# Redesigning a nanobody against a ribosomal subunit interface protein

The target is a ribosomal subunit interface protein from Oceanimonas.

Target sequence: MSIAITSHVIDITPAIRERIESRFEKLNRRQIALITPHVVIQKEGLNYQVEASAGLPGETLFAQAEDENLYAAINDLGQKLERQLTRYAEKPLAQRSQTAQPVAEQEEE

Starting nanobody, numbered sequentially along the chain: EVQLQASGGGLVQPGGSLRLSCAASGIVSSIRLMSWYRQAPGKQREVVATIFKSGATPYQDSVEGRFTISRDMAKNTVYLQMNSLKPEDTAVYFCNAIAIGRSVRQYWGQGTQVTVSS

Predicted complex (target, then binder):
Amino acid sequence: MSIAITSHVIDITPAIRERIESRFEKLNRRQIALITPHVVIQKEGLNYQVEASAGLPGETLFAQAEDENLYAAINDLGQKLERQLTRYAEKPLAQRSQTAQPVAEQEEE
Amino acid sequence: EVQLQASGGGLVQPGGSLRLSCAASGIVSSIRLMSWYRQAPGKQREVVATIFKSGATPYQDSVEGRFTISRDMAKNTVYLQMNSLKPEDTAVYFCNAIAIGRSVRQYWGQGTQVTVSS
């Protein structure tokens, strides 16, 4: 899977790319096509802020995480994406493709 | 509470250009990204381009190099400049926004038809 990664603060090392790709590999187990998966890495103060988006049929998968440790932030991001994709996959198909509630709205708790 | 108003569709010959506009209103400061989707006849809606609040602009492979997403922060408007249009770009185009408040919410605008035909 090819994942675009934009960083505003650091060079993307093979280790960072591998961690992000590992999280997205788990998402592929759902066999739902992710369109234009993209991760953005920024830093605010002492925290790394990571965001991800990917297209799903009918909506956008989106998650955000932050941590002083970049790898911890990436792991948390991956967990949030996995939860959201699970919720998306469990919706009735009619809701999933059109007027269904946003996948990301339900991940906060 | 974000409202999106999309406009700018039309009929154009192959090789032509169009610019779509998506004006956002309501609690726009909560928007983290905006995207353009398109839906061709008989197909599911798919993302074409996204602009993050940070400025990152990922594109679907089929439009990269031809389409440019941009924004005017003063007008709270996102644009899709579509150049070198092809018949396969024919679709209804939809604007989408993702906002974070107490929860993450997704908002859709009405579609605008783009038709590329000789």
């Amino acid at each position: 899977m090819s994942i675009a990664i934009t960083s505003h603060v650091i060079d993307i090392t093979p280790a960072i790319r591998e961690r992000i790709e590992s999280r997205f590999e788990k998402l592929n187990r759902r066999q739902i096509a992710l369109i234009t998966p993209h991760v953005v890495i920024q830093k605010e103060g002492l925290n790394y802020q990571v965001e991800a988006s990917a297209g799903l049929p009918g909506e956008t998968l989106f998650a955000q995480a932050e941590d002083e440790n970049l790898y911890a932030a990436i792991n948390d991001l991956g967990q949030k994406l996995e939860r959201q994709l699970t919720r998306y996959a469990e919706k009735p198909l009619a809701q999933r493709s059109q007027t269904a509630q946003p996948v990301a709205e339900q991940e906060e708790e | 509470e974000v409202q999106l108003q999309a406009s700018g569709g039309g009929l154009v010959q192959p090789g032509g250009s169009l610019r779509l506009s998506c004006a956002a209103s309501g609690i726009v400061s909560s928007i983290r990204l905006m995207s353009w989707y398109r839906q061709a006849p008989g197909k599911q809606r798919e993302v074409v381009a996204t602009i993050f609040k940070s400025g990152a602009t990922p594109y679907q492979d089929s439009v990269e190099g031809r389409f440019t997403i941009s924004r005017d922060m003063a007008k709270n408007t996102v644009y899709l400049q579509m150049n070198s249009l092809k018949p396969e770009d024919t679709a209804v185009y939809f604007c989408n926004a993702i906002a974070i408040g107490r929860s993450v919410r997704q908002y859709w605008g009405q579609g605008t038809q783009v038709t590329v035909s000789s």

All structures and binding outcomes here are computational predictions, and none has been measured.

## Design 1: Y59H

Q: What happens when the nanobody's Tyr59, in CDR2, becomes histidine?

A: Predicted binding is essentially unchanged. Both rings only graze target Thr36, so there seems to be little to gain or lose. The starting sequence remains the current lead.

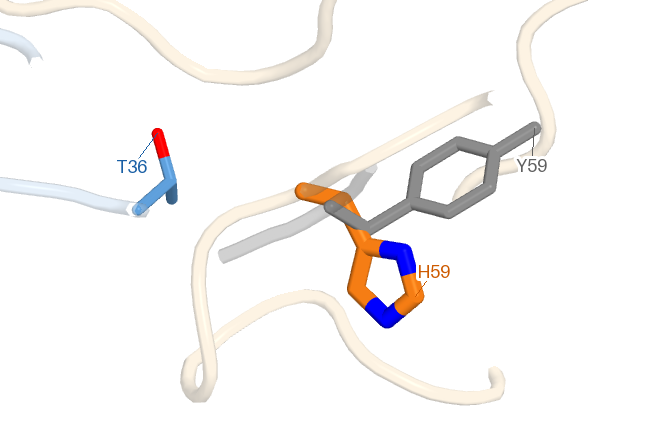
Y59H beside target Thr36, with the old side chain gray, the new one orange and target residues blue, as in all the close-ups. Each close-up shows one of several predicted models, with close polar atoms joined by dashes; the discussion ignores those that don't recur across predictions.

## Design 2: I98V

Q: How does shortening Ile98 to valine in CDR3 affect the design?

A: The modelled interface improves, and I98V is carried forward. Valine rests against target Thr60 and Phe62, as isoleucine did. Elsewhere, nanobody Arg45 gains a backbone-to-backbone hydrogen bond with target Gly58, and nanobody Asn96 gains a hydrogen bond to Thr60. The smaller side chain may let the two surfaces settle closer together.

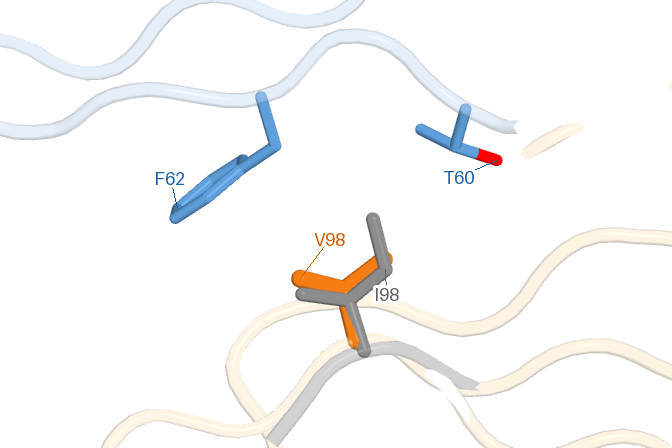
I98V with target Thr60 and Phe62.

## Design 3: F52L + S54H

Q: What follows from changing these two CDR2 residues together?

A: The pair is predicted to be tolerated, with no real gain, and is not kept. Phe52 lies against target His38, Val40 and Ser53, whereas leucine only brushes the last two. Ser54 touches and hydrogen-bonds to target His8; histidine instead meets Val40 and Gln42, hydrogen-bonding to the latter. Gains may offset losses, but this design cannot separate the swaps.

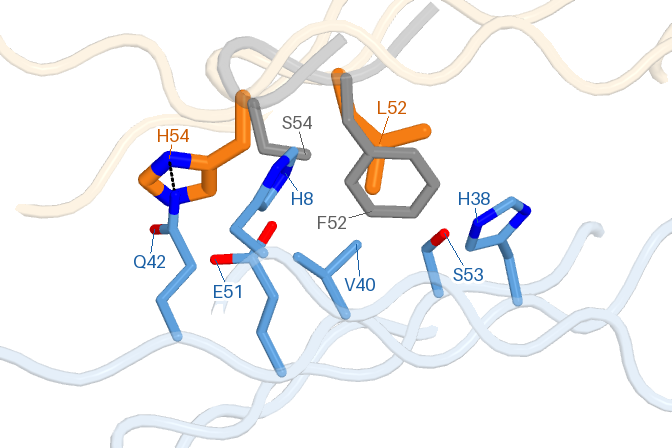
F52L + S54H with target His8, His38, Val40, Gln42, Glu51 and Ser53.

## Design 4: R102K

Q: Does it matter which positive residue sits at position 102 of CDR3?

A: Lysine ranks about level with arginine, so the current lead stands. Neither keeps a steady hold on the target. Nanobody Tyr37 loses its packing with target Glu59, and the Arg45 bond to Gly58 disappears, without an evident cost.

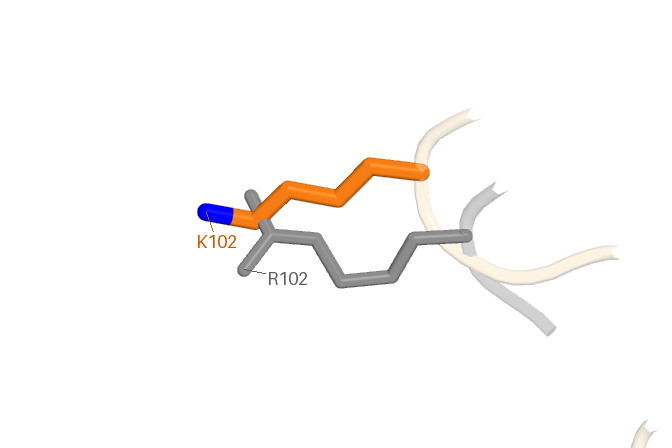
R102K, with no target residue near enough to be drawn.

## Design 5: F52I

Q: What if Phe52 in CDR2 alone is replaced, this time by isoleucine?

A: Predicted binding is about the same, and Phe52 stays. Isoleucine keeps the contact with target His38 but gives up Val40 and Ser53. A fairly large hydrophobic side chain appears sufficient here, even without an aromatic ring.

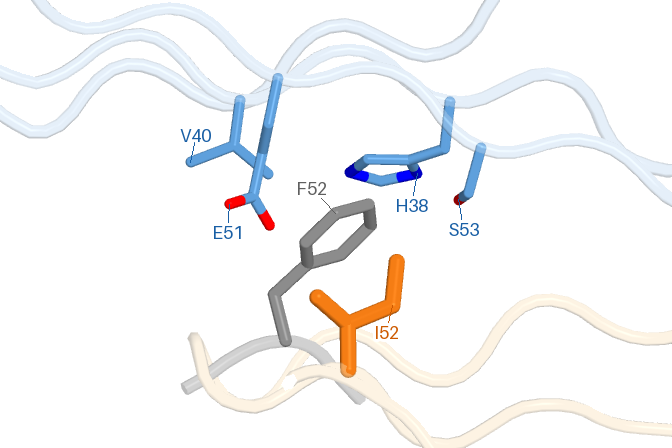
F52I with target His38, Val40, Glu51 and Ser53.

## Design 6: V98L

Q: How does leucine compare with valine at position 98 of CDR3?

A: Leucine is predicted to be severely damaging and is dropped. Valine sits against target Thr60 and Phe62, but the variant has no reliable docked arrangement from which to read contacts. Valine and isoleucine both branch close to the backbone, while leucine branches farther out, so this site may be sensitive to shape as well as size.

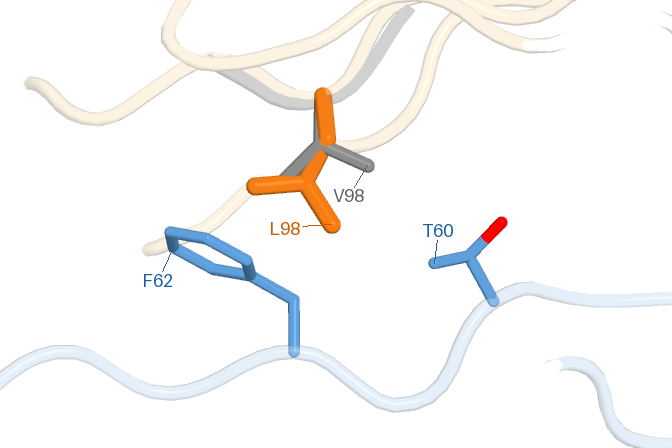
V98L laid onto the earlier design's pose, with target Thr60 and Phe62.

## Design 7: Q106H

Q: What does histidine do in place of the nanobody's Gln106, in CDR3?

A: Predicted binding is reduced, so glutamine stays. Histidine still touches target Thr60 but lacks glutamine's hydrogen bond to its backbone. Nanobody Tyr37 also loses its bond to that backbone, while nanobody Arg32 gains one to target Gln49. The rigid ring probably cannot place a bonding group where the flexible amide does.

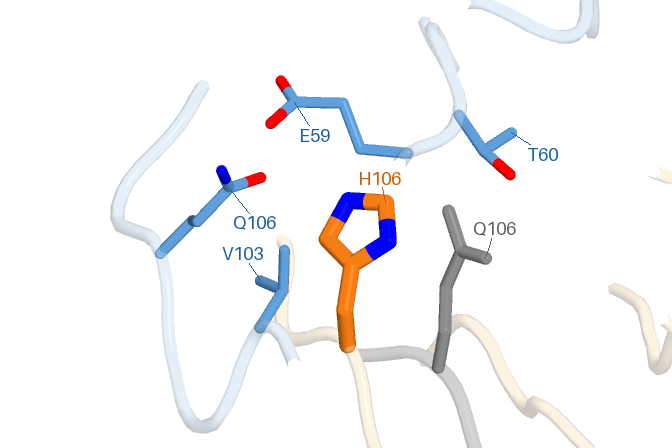
Q106H with the target's Glu59, Thr60, Val103 and Gln106.

## Design 8: G101S + S103T

Q: What comes of slightly enlarging two CDR3 residues?

A: The modelled interface is neither better nor worse, and the pair is set aside. Position 101 has no lasting target contact as glycine or serine. Ser103 has none either, and threonine only skims the target's Gln106 and Glu107. Both positions appear peripheral.

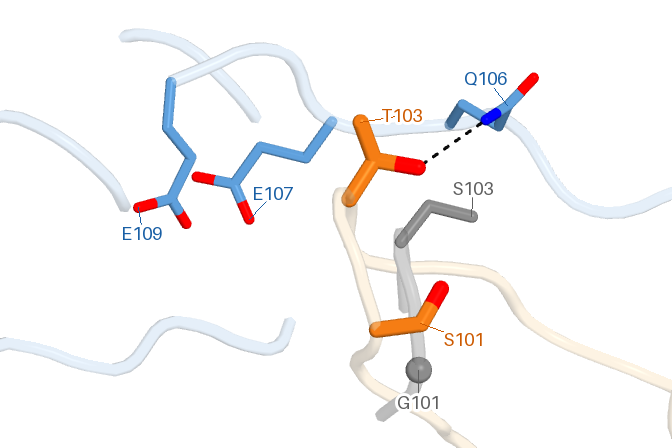
G101S + S103T with the target's Gln106, Glu107 and Glu109.

## Design 9: F52V + Q106T

Q: How does the nanobody fare with smaller residues at 52 in CDR2 and 106 in CDR3?

A: It ranks far worse than the current lead and is discarded. The complex cannot be modelled with confidence, so the new contacts are unknown. Valine may cover too little of target His38, Val40 and Ser53, and threonine may be too short for glutamine's bond to the Thr60 backbone. Either swap, or both, could be responsible.

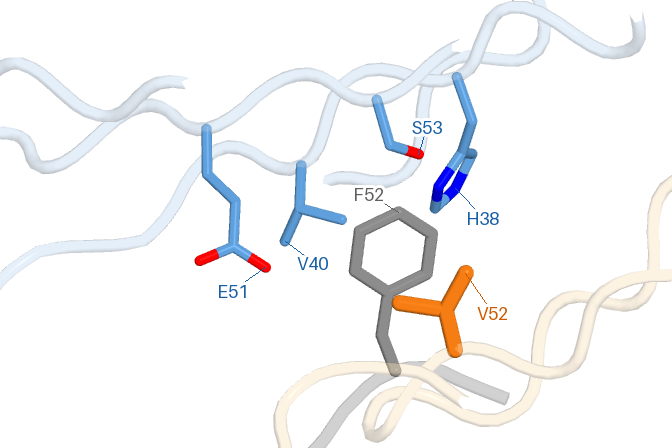
F52V, one of the two swaps, with target His38, Val40, Glu51 and Ser53.

## Design 10: L33Y + Q106K

Q: What is the effect of tyrosine at 33 in CDR1 together with lysine at 106 in CDR3?

A: The modelled interface deteriorates sharply, and neither swap is kept. In the current lead, Leu33 leans on target Phe62 and Gln106 bonds to the backbone of target Thr60. The variant finds no dependable binding position. Tyrosine adds bulk and lysine adds charge, but their effects cannot be told apart.

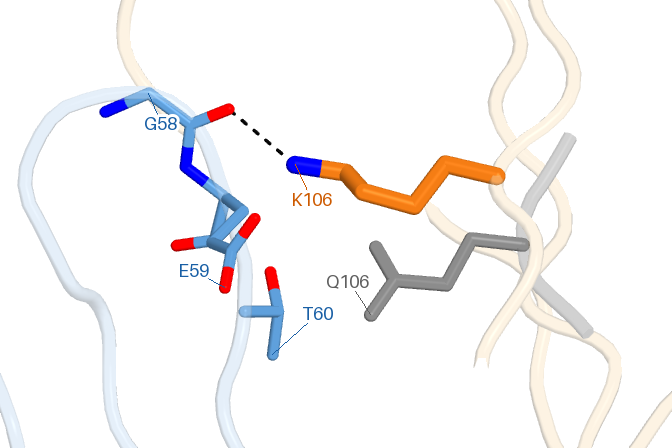
Q106K, one of the two swaps, with target Gly58, Glu59 and Thr60.

## Design 11: I100L

Q: What happens when Ile100 in CDR3 becomes its isomer, leucine?

A: The swap is predicted to be advantageous and joins I98V in the current lead. Isoleucine touches target Phe62 and Gln64, while leucine touches only Gln64. The contacts do not explain the gain, though leucine's shape may sit more comfortably in this loop.

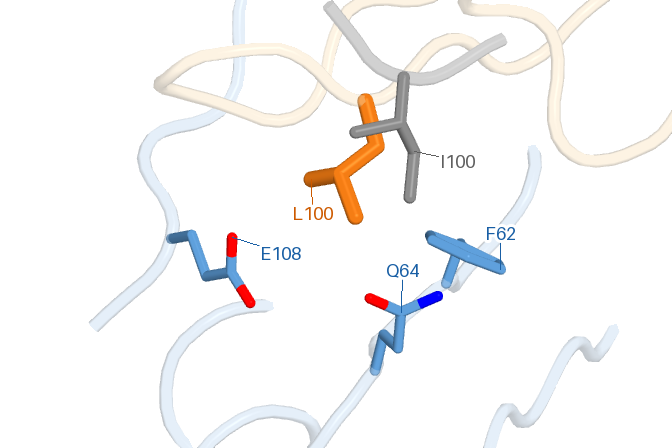
I100L with target Phe62, Gln64 and Glu108.

## Design 12: Q106M

Q: How does methionine perform in place of Gln106 in CDR3?

A: This design ranks worse, and glutamine is retained. Methionine lies along target Glu59 and Thr60 but cannot donate a side-chain hydrogen bond to the Thr60 backbone. Nanobody Val47 also loses touch with target Gly55. As with histidine, packing alone does not seem to replace the amide's bond.

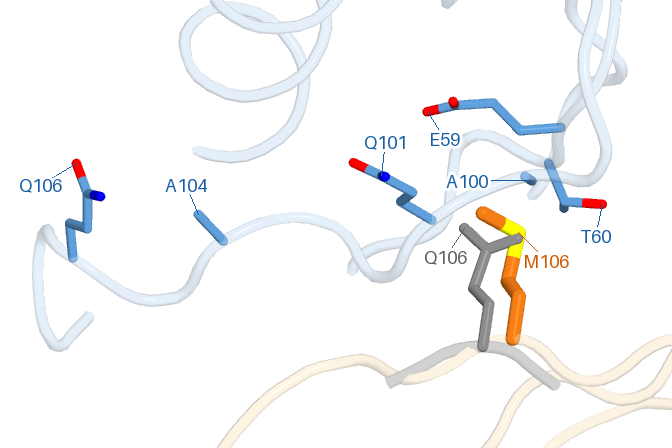
Q106M with the target's Glu59, Thr60, Ala100, Gln101, Ala104 and Gln106.

## Design 13: P58N + S103T

Q: What results from asparagine at 58 in CDR2 combined with threonine at 103 in CDR3?

A: Predicted binding is greatly improved, and both swaps enter the current lead. Proline simply rests against target His38. Asparagine keeps that contact, adds a hydrogen bond to His38 and also reaches target Thr36. Position 103 has no stable contact before or after. The contacts point toward Asn58 as the likelier source, although P58N is not tested alone.

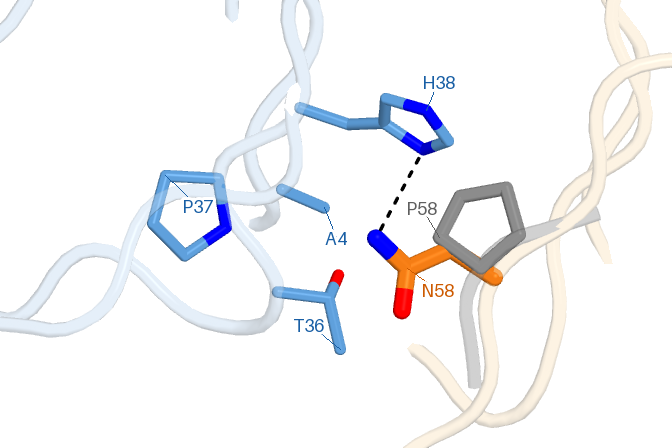
P58N, one of the two swaps, with target Ala4, Thr36, Pro37 and His38.

## Design 14: N58Q

Q: What does lengthening Asn58 in CDR2 by one carbon do?

A: The modelled interface deteriorates, so asparagine stays. Glutamine touches the same target residues, Thr36 and His38, and still hydrogen-bonds to His38. The contacts therefore offer no explanation; the longer chain may need a less favorable conformation to make the same bond.

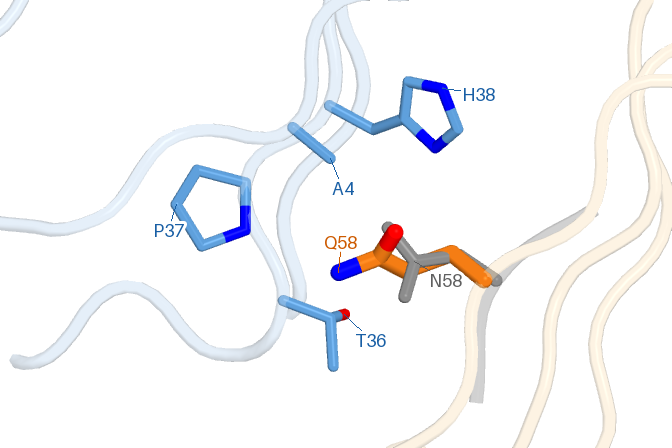
N58Q with target Ala4, Thr36, Pro37 and His38.

## Design 15: F52A + Q106E

Q: How do alanine at 52 in CDR2 and glutamate at 106 in CDR3 work together?

A: Predicted binding is greatly reduced, and the current lead is unchanged. Alanine gives up phenylalanine's packing and only grazes target Val40 and Glu51. Glutamate keeps a hydrogen bond to the Thr60 backbone and adds one to its side chain, but brings negative charge against target Glu59.

Elsewhere, nanobody Tyr37 loses its bonds to the Glu59 and Thr60 backbone, and nanobody Gln44 leaves target Pro57. New contacts from nanobody Val47, Ala56 and Asn58 do not compensate. Lost hydrophobic cover and charge repulsion are both plausible causes, and neither is isolated.

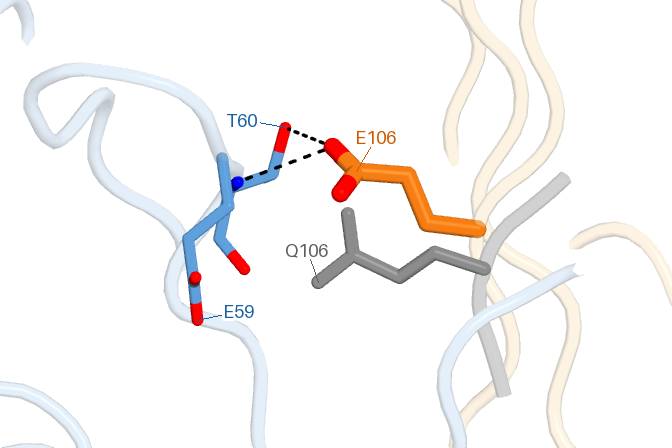
Q106E, one of the two swaps, with target Glu59 and Thr60.

## Design 16: N58L

Q: What if Asn58 in CDR2 becomes leucine, similar in shape but nonpolar?

A: The swap is predicted to be highly damaging and is not kept. Leucine still meets target Thr36 and His38 but cannot form the hydrogen bond. Nanobody Phe52 loses target Val40 and Ser53, and nanobody Arg32 loses its bond to Gln49. Meanwhile, framework Arg45 and Phe94 gain contacts among target Gly58, Gln98 and Thr99. This suggests that the nanobody shifts without its polar anchor at His38.

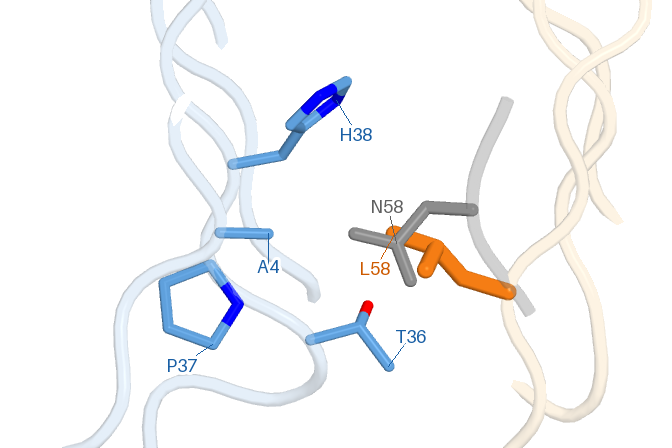
N58L with target Ala4, Thr36, Pro37 and His38.

## What this target wants from a binder

The best design overall is design 13, carrying P58N + I98V + I100L + S103T. It ranks far better than the start, and its interface is predicted with confidence.

Final sequence: EVQLQASGGGLVQPGGSLRLSCAASGIVSSIRLMSWYRQAPGKQREVVATIFKSGATNYQDSVEGRFTISRDMAKNTVYLQMNSLKPEDTAVYFCNAVALGRTVRQYWGQGTQVTVSS

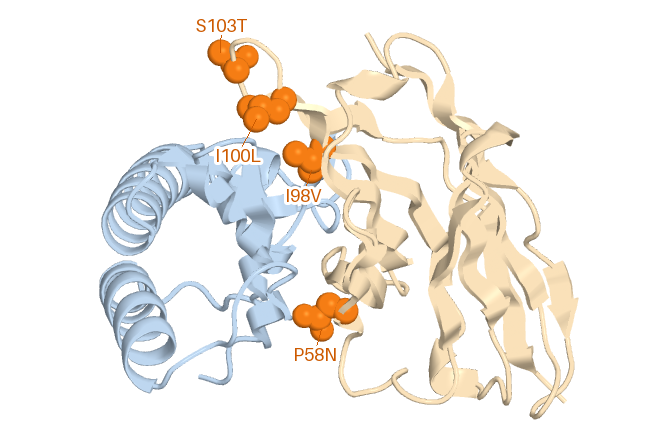
The final complex, with the target pale blue, the nanobody pale orange and the side chains that differ from the start as orange spheres.

Along target Gly58 to Thr60, the predictions favor hydrogen-bonding partners, supplied by nanobody Tyr37, Arg45, Asn96 and Gln106. Around target Phe62 and Gln64, they favor well-fitted aliphatic side chains, with valine at nanobody position 98 and leucine at 100. Nanobody Leu33 and Val104 also cover Phe62, and Arg32 forms a salt bridge with target Glu51, though none of these is tested alone.

At target His38, the predictions favor a short amide at nanobody position 58, alongside a sizeable hydrophobic residue at 52, where phenylalanine and isoleucine do about equally well. Positions 59 and 101 to 103 appear to tolerate the modest changes tried.

The models argue against leucine at 98, glutamine or leucine at 58, and histidine or methionine at 106. Every design that replaces Gln106 ranks worse. Small residues at 52 and tyrosine at 33 also call for caution, though they appear only alongside swaps at 106.